A binder at this site had to cover a mostly helical surface where charged and nonpolar side chains lay close together. Burying nonpolar groups is generally favorable, whereas taking water away from a charge is costly unless a polar partner takes its place. The target was a DUF86 domain-containing protein from Methanobacteriaceae, and the binder was an antibody Fv.

Target sequence: MREITSHGKDEFLDNPHLLAAAKYELIVAIEAAISICNHINAKIGGKTPETYSDCFLLLVHNKIIRHDLGDRLADMARFRNLLVHVYSKVDDERVYQIIMQNFSDLEELTKEVGLY

Starting design: VH: QVQLVQSGAEVKKPGSSVKVSCKASGGTFRNYNFSWVRQAPGQGLEWMGWIMVYFGMTNYAQKFQGRVIITADESSNTAYMELNSLKSEDTAVYYCAKPPSLSDSDSSGSSSGALDIWGQGTMVTVSS VL: DIVLTQTPLSLPVSLGDQASISCRSSQSPHDQYYYNSLHWYLQKPGQSPKLLIYKTSNRASGVPDRFSGSGSGTDFTLKISRVEAEDLGVYFCSQPDILDQITFGAGTKLELK

Predicted starting complex, target first:
Amino acid sequence: MREITSHGKDEFLDNPHLLAAAKYELIVAIEAAISICNHINAKIGGKTPETYSDCFLLLVHNKIIRHDLGDRLADMARFRNLLVHVYSKVDDERVYQIIMQNFSDLEELTKEVGLY
Amino acid sequence: QVQLVQSGAEVKKPGSSVKVSCKASGGTFRNYNFSWVRQAPGQGLEWMGWIMVYFGMTNYAQKFQGRVIITADESSNTAYMELNSLKSEDTAVYYCAKPPSLSDSDSSGSSSGALDIWGQGTMVTVSS
Amino acid sequence: DIVLTQTPLSLPVSLGDQASISCRSSQSPHDQYYYNSLHWYLQKPGQSPKLLIYKTSNRASGVPDRFSGSGSGTDFTLKISRVEAEDLGVYFCSQPDILDQITFGAGTKLELK
Repeated sequence: MREITSHGKDEFLDNPHLLAAAKYELIVAIEAAISICNHINAKIGGKTPETYSDCFLLLVHNKIIRHDLGDRLADMARFRNLLVHVYSKVDDERVYQIIMQNFSDLEELTKEVGLY
Repeated sequence: QVQLVQSGAEVKKPGSSVKVSCKASGGTFRNYNFSWVRQAPGQGLEWMGWIMVYFGMTNYAQKFQGRVIITADESSNTAYMELNSLKSEDTAVYYCAKPPSLSDSDSSGSSSGALDIWGQGTMVTVSS
Repeated sequence: DIVLTQTPLSLPVSLGDQASISCRSSQSPHDQYYYNSLHWYLQKPGQSPKLLIYKTSNRASGVPDRFSGSGSGTDFTLKISRVEAEDLGVYFCSQPDILDQITFGAGTKLELK
């Protein structure tokens, strides 16, 4: 992810290989966060989440992550569904913004989980 | 308690555009998702699209793809729905609505598409 | 796309009657990521819709216990044990797809005989 973002915004948006690589890496990162979430919910004996977004709701309700982070991660799971199911509707500039500005939400998940 | 207050009624000519506002009071606006739902006179409810404010991402019902633009302005805590190329069949009440947010202390349910807070509705009349 | 079929479209009742409204989803149980995410709304004349039941069977805040929801798979039911005057109006079911696109049923008008 960092190597992809070492390019400028215009270079990124004009390069179909960088765009494809970034979208794939973002899907993989979000799926890893969902996997961490499911593992923790299973470990604490919680309810089985009905959706990817519901998984993060359960972490908030069990006070494992804060409410603000839970909302952002649930929205990131919805964004992953757009990337997977409706690829052509996803604005490439939004993909760039999420990589540049919101990647740290995934890092915050691992940090807050580690404090549990 | 979060409230959604919509802009006033509008009368438009065919071919023009309308932009309806939805101001949220209370809560943490950037964490909200908004849906827009319309209801033609005497008809049922029709979902138009949603926005995730945090990411600025939208998804539109296919029927409205290319004609609807949903936006949000964090500085004013206001979501917007713009409908272009208006036709007489676009005459309806337009609602904004939101699911529960985990940032709200009063979140009582899943965010799985349940719209728990609704605006009062905005009547848009399209006539010659 | 999900299709929600509500029956009946009109339900005439007397006050105190039990009422039952059905909603059937075209979404297969095996494809349902959200099959328990069927919701019910009441819209009274001149008002915005109000959430009654979320996720099949959970009453929203302030909703009387005479309202109950049930169902599984593709078939869902809203029941009112004793209809009161304030229960009259149009009832809608709704269900999201995996992209959180919402489908509404056509509505059921609960009205006095």

All structures were computer models, and every effect on binding was predicted from them rather than measured. Residues were numbered sequentially along each chain, not by an antibody convention. Below, binder residues carry VH or VL, and unprefixed residues belong to the target. Each round was compared with the reference, the best design so far, which at first was the starting design.

## Round 1: VH Y54E and VH S103Y

With VH Y54E and VH S103Y introduced together, the reference was predicted to be by far the better binder. In CDR-H2, VH Tyr54 had rested against Arg72 and hydrogen-bonded to Asn102, while VH Ser103 in CDR-H3 had bonded to Asp71 through both backbone and side chain. The variant could not be placed reliably on the target, so its contacts were unknown, and neither replacement could be blamed alone. Both were dropped.

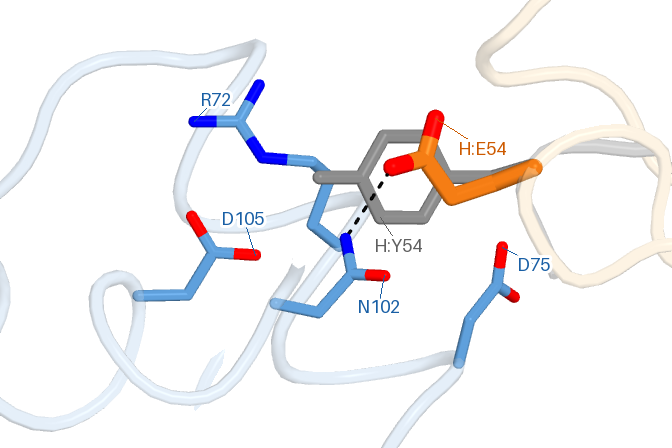
VH Y54E near Arg72, Asp75, Asn102 and Asp105, with the old side chain gray, the new one orange and target residues blue. Only one of the repeated predictions is pictured each time, with dashes for its possible hydrogen bonds; the text counts only contacts that most of the models share.

## Round 2: VL N36D

The predicted affinity of the VL N36D variant seemed about equal to that of the reference. In CDR-L1, VL Asn36 had hydrogen-bonded to Glu50. Aspartate put a negative charge beside that carboxylate, and the salt bridge from VL Lys55 to Glu50 disappeared. The tolerance suggested that these polar contacts contributed little overall. The reference stood.

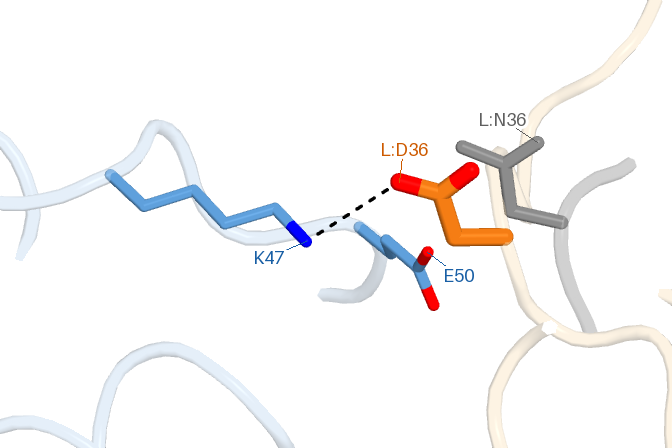
VL N36D beside Lys47 and Glu50.

## Round 3: VH F55N

Applied to the reference, VH F55N disfavored binding in the model. VH Phe55 in CDR-H2 had lain against Asp75, Met76, Ile98 and Asn102, whereas asparagine reached only Ile98. A small polar amide was probably a poor cover for this partly nonpolar patch, and the replacement was rejected.

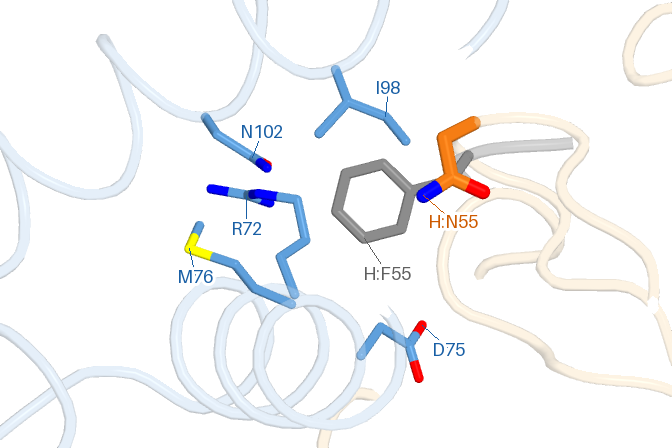
VH F55N among Arg72, Asp75, Met76, Ile98 and Asn102.

## Round 4: VH G56E

Relative to the reference, VH G56E was expected to bind about the same. The backbone hydrogen bond from VH Gly56 to Arg94 gave way to packing and a salt bridge with that arginine. The new ion pair may only have repaid the lost bond and the cost of shedding water. Glycine stayed.

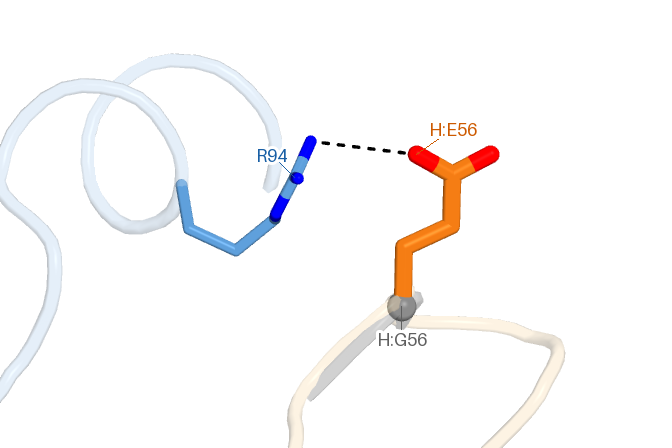
VH G56E next to Arg94.

## Round 5: VL Q32D

For VL Q32D, the model returned essentially unaltered binding. Neither glutamine nor aspartate at this CDR-L1 position made lasting contact with the target. VL Tyr35 came against Glu50 without evident benefit, and the replacement was not kept.

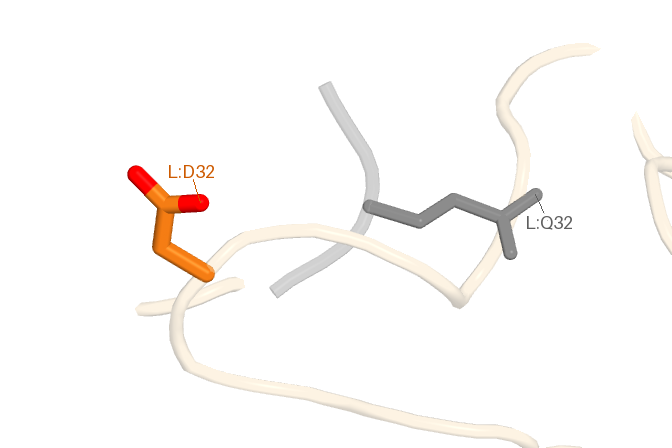
VL Q32D, with the old binder overlaid on the new pose and no target residue near enough to draw.

## Round 6: VH L102A and VL Y34F

Once VH L102A and VL Y34F were made, the variant was predicted to outperform the reference. VH Leu102 had touched Leu57, Val60, Gly70 and Asp71, with backbone hydrogen bonds to His67 and Asp71. Alanine sat against Val60 and His67 and kept the bond to Asp71. VL Phe34 met Thr51 as the tyrosine had, and VL Lys55 gained packing with Glu50. These contacts did not readily explain the gain, and this round could not divide the credit. Both replacements entered the new reference.

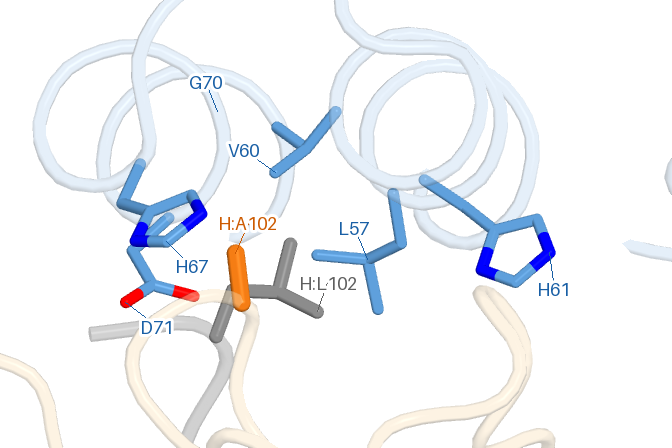
VH L102A near Leu57, Val60, His67, Gly70 and Asp71.

## Round 7: VH F55L

The computed affinity of the VH F55L variant appeared higher than that of the reference. Leucine retained the ring's contacts with Asp75, Met76, Ile98 and Asn102, adding Phe79 and a backbone hydrogen bond to Arg94. Nearby, VH Tyr54 bonded to Asp105 and VH Met57 reached Leu82 and Ile98, although VH Ala102 left Val60. A flexible nonpolar side chain, smaller than the ring, plausibly let the whole CDR-H2 loop settle better. This became the reference.

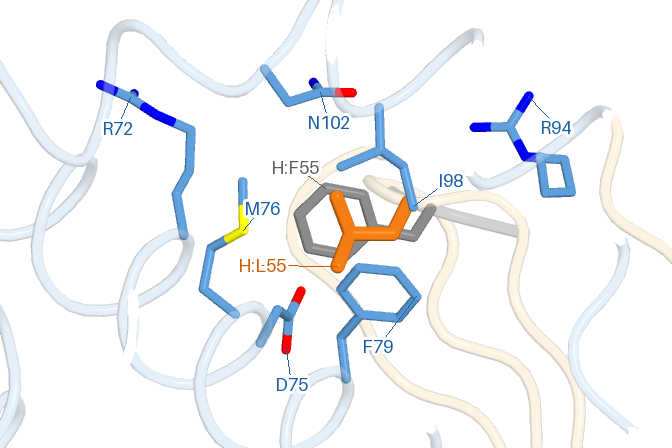
VH F55L among Asp75, Met76, Phe79, Arg94, Ile98 and Asn102.

## Round 8: VL F34Y

Made on the reference, the reversal VL F34Y was roughly neutral for predicted binding. Either ring lay against Thr51. VH Ser110 gained a hydrogen bond to Asp54 and VL Tyr33 met Glu50, while VL Ile98 lost its packing with Asn81. Since the hydroxyl mattered so little, VH L102A was the likelier source of the gain in round 6. Phenylalanine was retained.

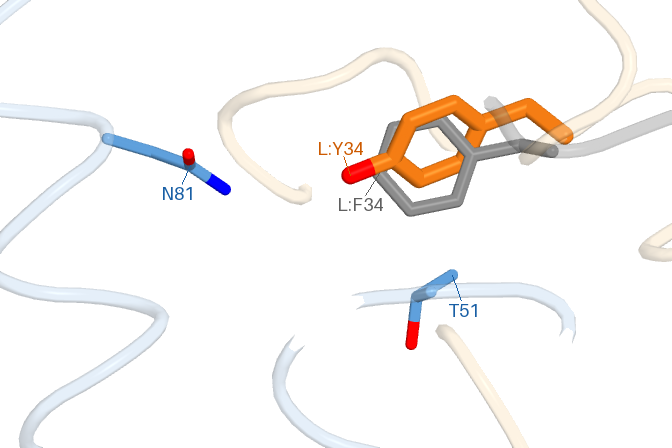
VL F34Y with Thr51 and Asn81.

## Round 9: VH G56N and VH S110P

Compared with the reference, the design carrying VH G56N and VH S110P was predicted to bind about equally well. VH Gly56 had only grazed Arg94, whereas asparagine leaned on it and formed a backbone hydrogen bond. Proline gave up the faint contacts of VH Ser110 with Asp54 and Leu57. Elsewhere, VL Ser37 bonded to Glu50 and VH Ala102 regained Val60, but VH Met57 lost Leu82. Gains and losses may have cancelled, and neither replacement went forward.

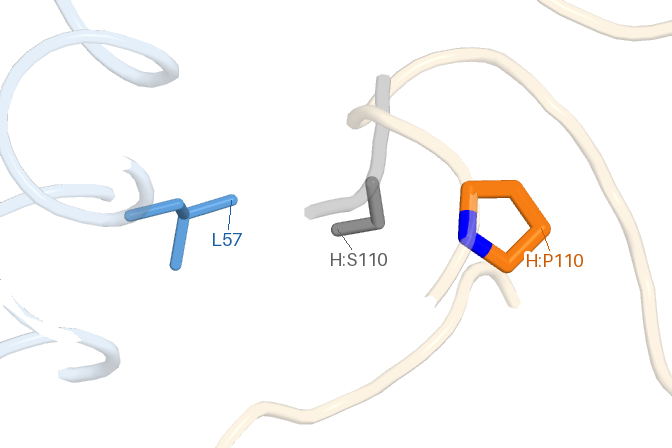
VH S110P near Leu57.

## Round 10: VH L55Y

The model's result for VH L55Y was impaired binding. Tyrosine held on to Asp75, Ile98, Asn102 and the backbone bond to Arg94, but lost Met76 and Phe79. The contacts that VH Tyr54 and VH Met57 had gained in round 7 vanished too. The larger, more polar ring probably disturbed the seating of the loop, and leucine stayed.

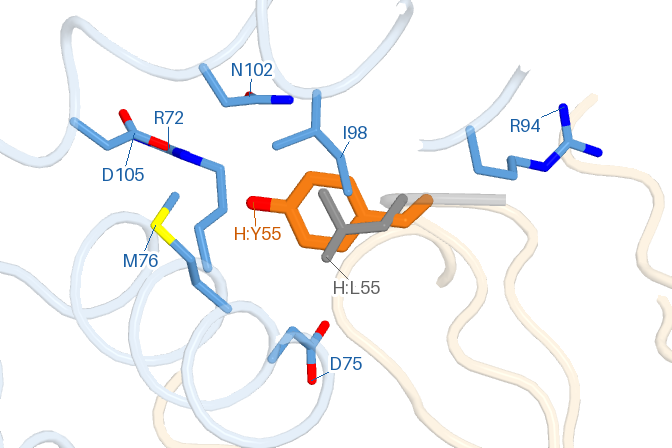
VH L55Y among Asp75, Met76, Arg94, Ile98, Asn102 and Asp105.

## Round 11: VH N31L

With VH N31L in place, the variant was predicted to surpass the reference as a binder. In CDR-H1, VH Asn31 had touched only Asp71, while leucine spanned Asp68, Asp71 and Arg72. Charged residues have nonpolar methylene groups too, and leucine likely profited from lying along them. The replacement was carried into the reference.

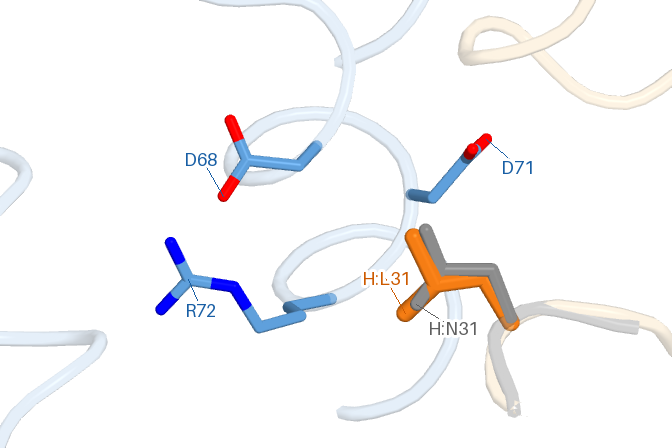
VH N31L beside Asp68, Asp71 and Arg72.

## Round 12: VL F34G

The modelled affinity of the VL F34G variant looked much like that of the reference. By this stage VL Phe34 merely brushed Pro49 and Glu50, and glycine made no persistent contact. VL Ile98 again lost its packing with Asn81. The ring seemed dispensable, but removing it brought no advantage, so the reference was unchanged.

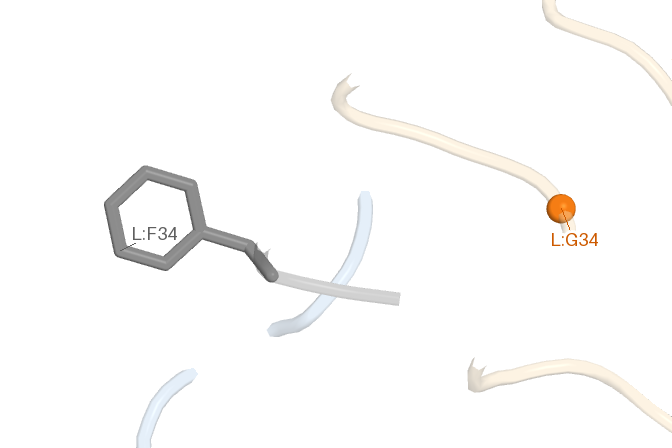
VL F34G, with the old binder superposed on the new pose and no target residue close enough to show.

## Round 13: VL S37N and VL D100E

Added to the reference, VL S37N and VL D100E were together about neutral for computed binding. VL Asn37, like the serine, only skimmed Glu50 and Thr51, with a similarly light touch on Asp54. In CDR-L3, VL Glu100 preserved the aspartate's packing and salt bridge with Arg78, which apparently accommodated either length of acid. Neither replacement was adopted.

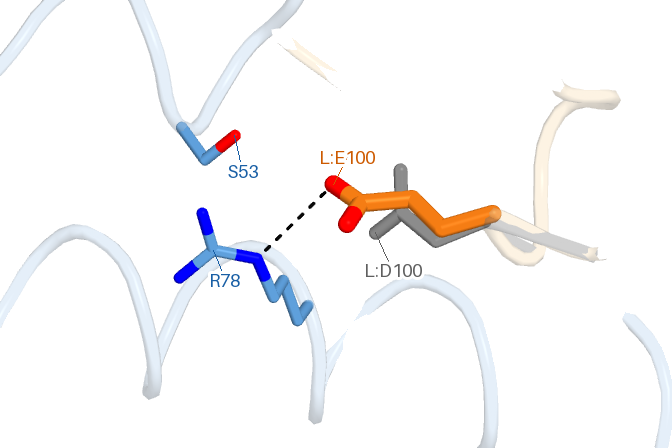
VL D100E with Ser53 and Arg78.

## Round 14: VH L55F and VL F34G

Against the reference, the variant with VH L55F and VL F34G was expected to bind far worse. VH Phe55 kept all of leucine's partners, and VL Gly34 lost only marginal contacts, so the direct contacts did not explain the drop. However, packing was lost between VH Met57 and Ile98, VH Asn59 and Leu82, and VL Ile98 and Asn81. Because VL F34G alone had been neutral, the bulkier VH ring was the likelier cause, perhaps by displacing its neighbors, though a joint effect remained possible. Both were discarded.

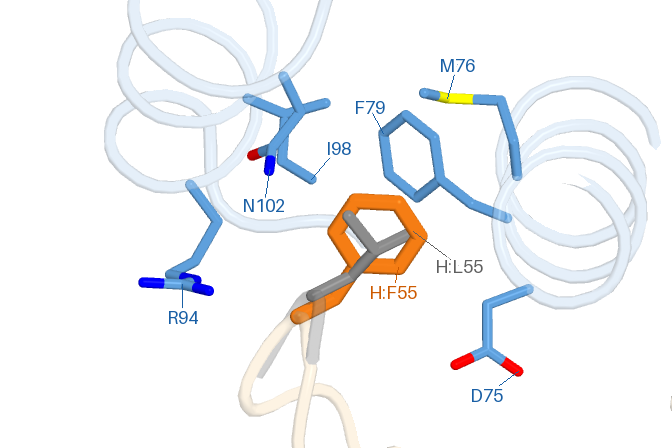
VH L55F among Asp75, Met76, Phe79, Arg94, Ile98 and Asn102.

## Round 15: VH L55V

For VH L55V, the prediction was severely impaired binding. Valine still touched Asp75, Phe79 and Ile98, but lost Met76, Asn102 and the backbone bond to Arg94. VH Met57 gained Val90, while VL Ile98 no longer packed against Asn81. Shorter than leucine and branched next to the backbone, valine probably could not fill the same space. It was rejected.

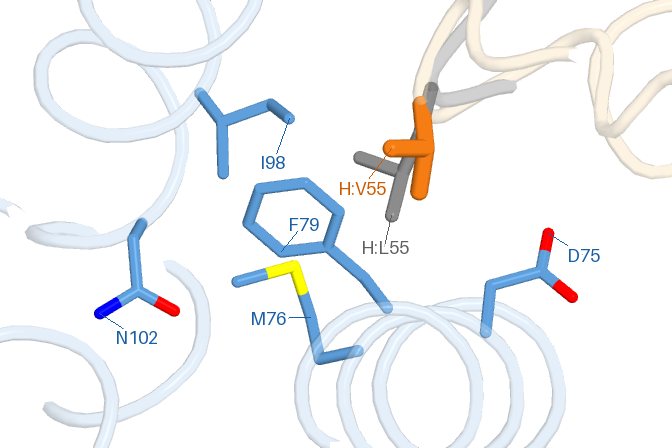
VH L55V among Asp75, Met76, Phe79, Ile98 and Asn102.

## The resulting design

The best design was the reference established in round 11, carrying VH N31L, VH F55L, VH L102A and VL Y34F. It was predicted to bind far better than the starting design, and its interface was modelled with confidence.

Final design: VH: QVQLVQSGAEVKKPGSSVKVSCKASGGTFRLYNFSWVRQAPGQGLEWMGWIMVYLGMTNYAQKFQGRVIITADESSNTAYMELNSLKSEDTAVYYCAKPPSASDSDSSGSSSGALDIWGQGTMVTVSS VL: DIVLTQTPLSLPVSLGDQASISCRSSQSPHDQYFYNSLHWYLQKPGQSPKLLIYKTSNRASGVPDRFSGSGSGTDFTLKISRVEAEDLGVYFCSQPDILDQITFGAGTKLELK

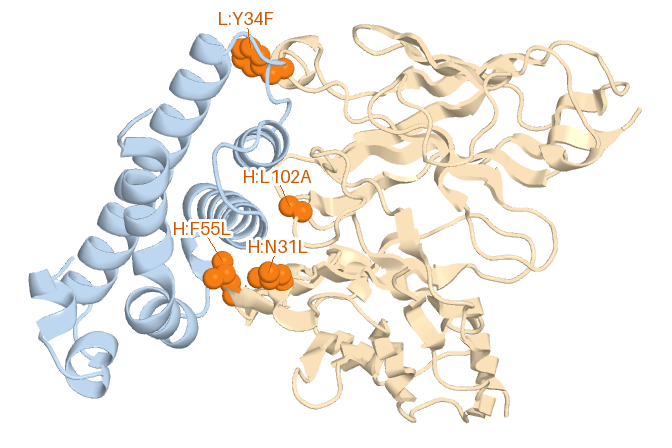
The whole final complex, with the target pale blue, the binder pale orange and side chains that differ from the start as orange spheres.

The predictions favored a nonpolar CDR-H2 surface, with VH Trp50, VH Met52, VH Leu55 and VH Met57 covering Met76, Phe79, Leu82 and Ile98. Shape appeared to matter as much as hydrophobicity at VH position 55, where leucine outdid phenylalanine, tyrosine, valine and asparagine. Leucine was also preferred at VH position 31, and small alanine probably at VH position 102.

Polar partners surrounded this core in the model: VH Ser101 and VH Ser103 for Asp71, VH Asn33 for Asp75, VH Tyr54 for Asn102 and Asp105, and an acid at VL position 100 for Arg78. VL Ile98 and VL Leu99 covered the region around His85, although they were never varied. Changes in CDR-L1 and an added salt bridge to Arg94 offered no clear predicted gain. Above all, the predictions argued against a ring or a short side chain at VH position 55, and against combining glutamate at VH position 54 with tyrosine at VH position 103.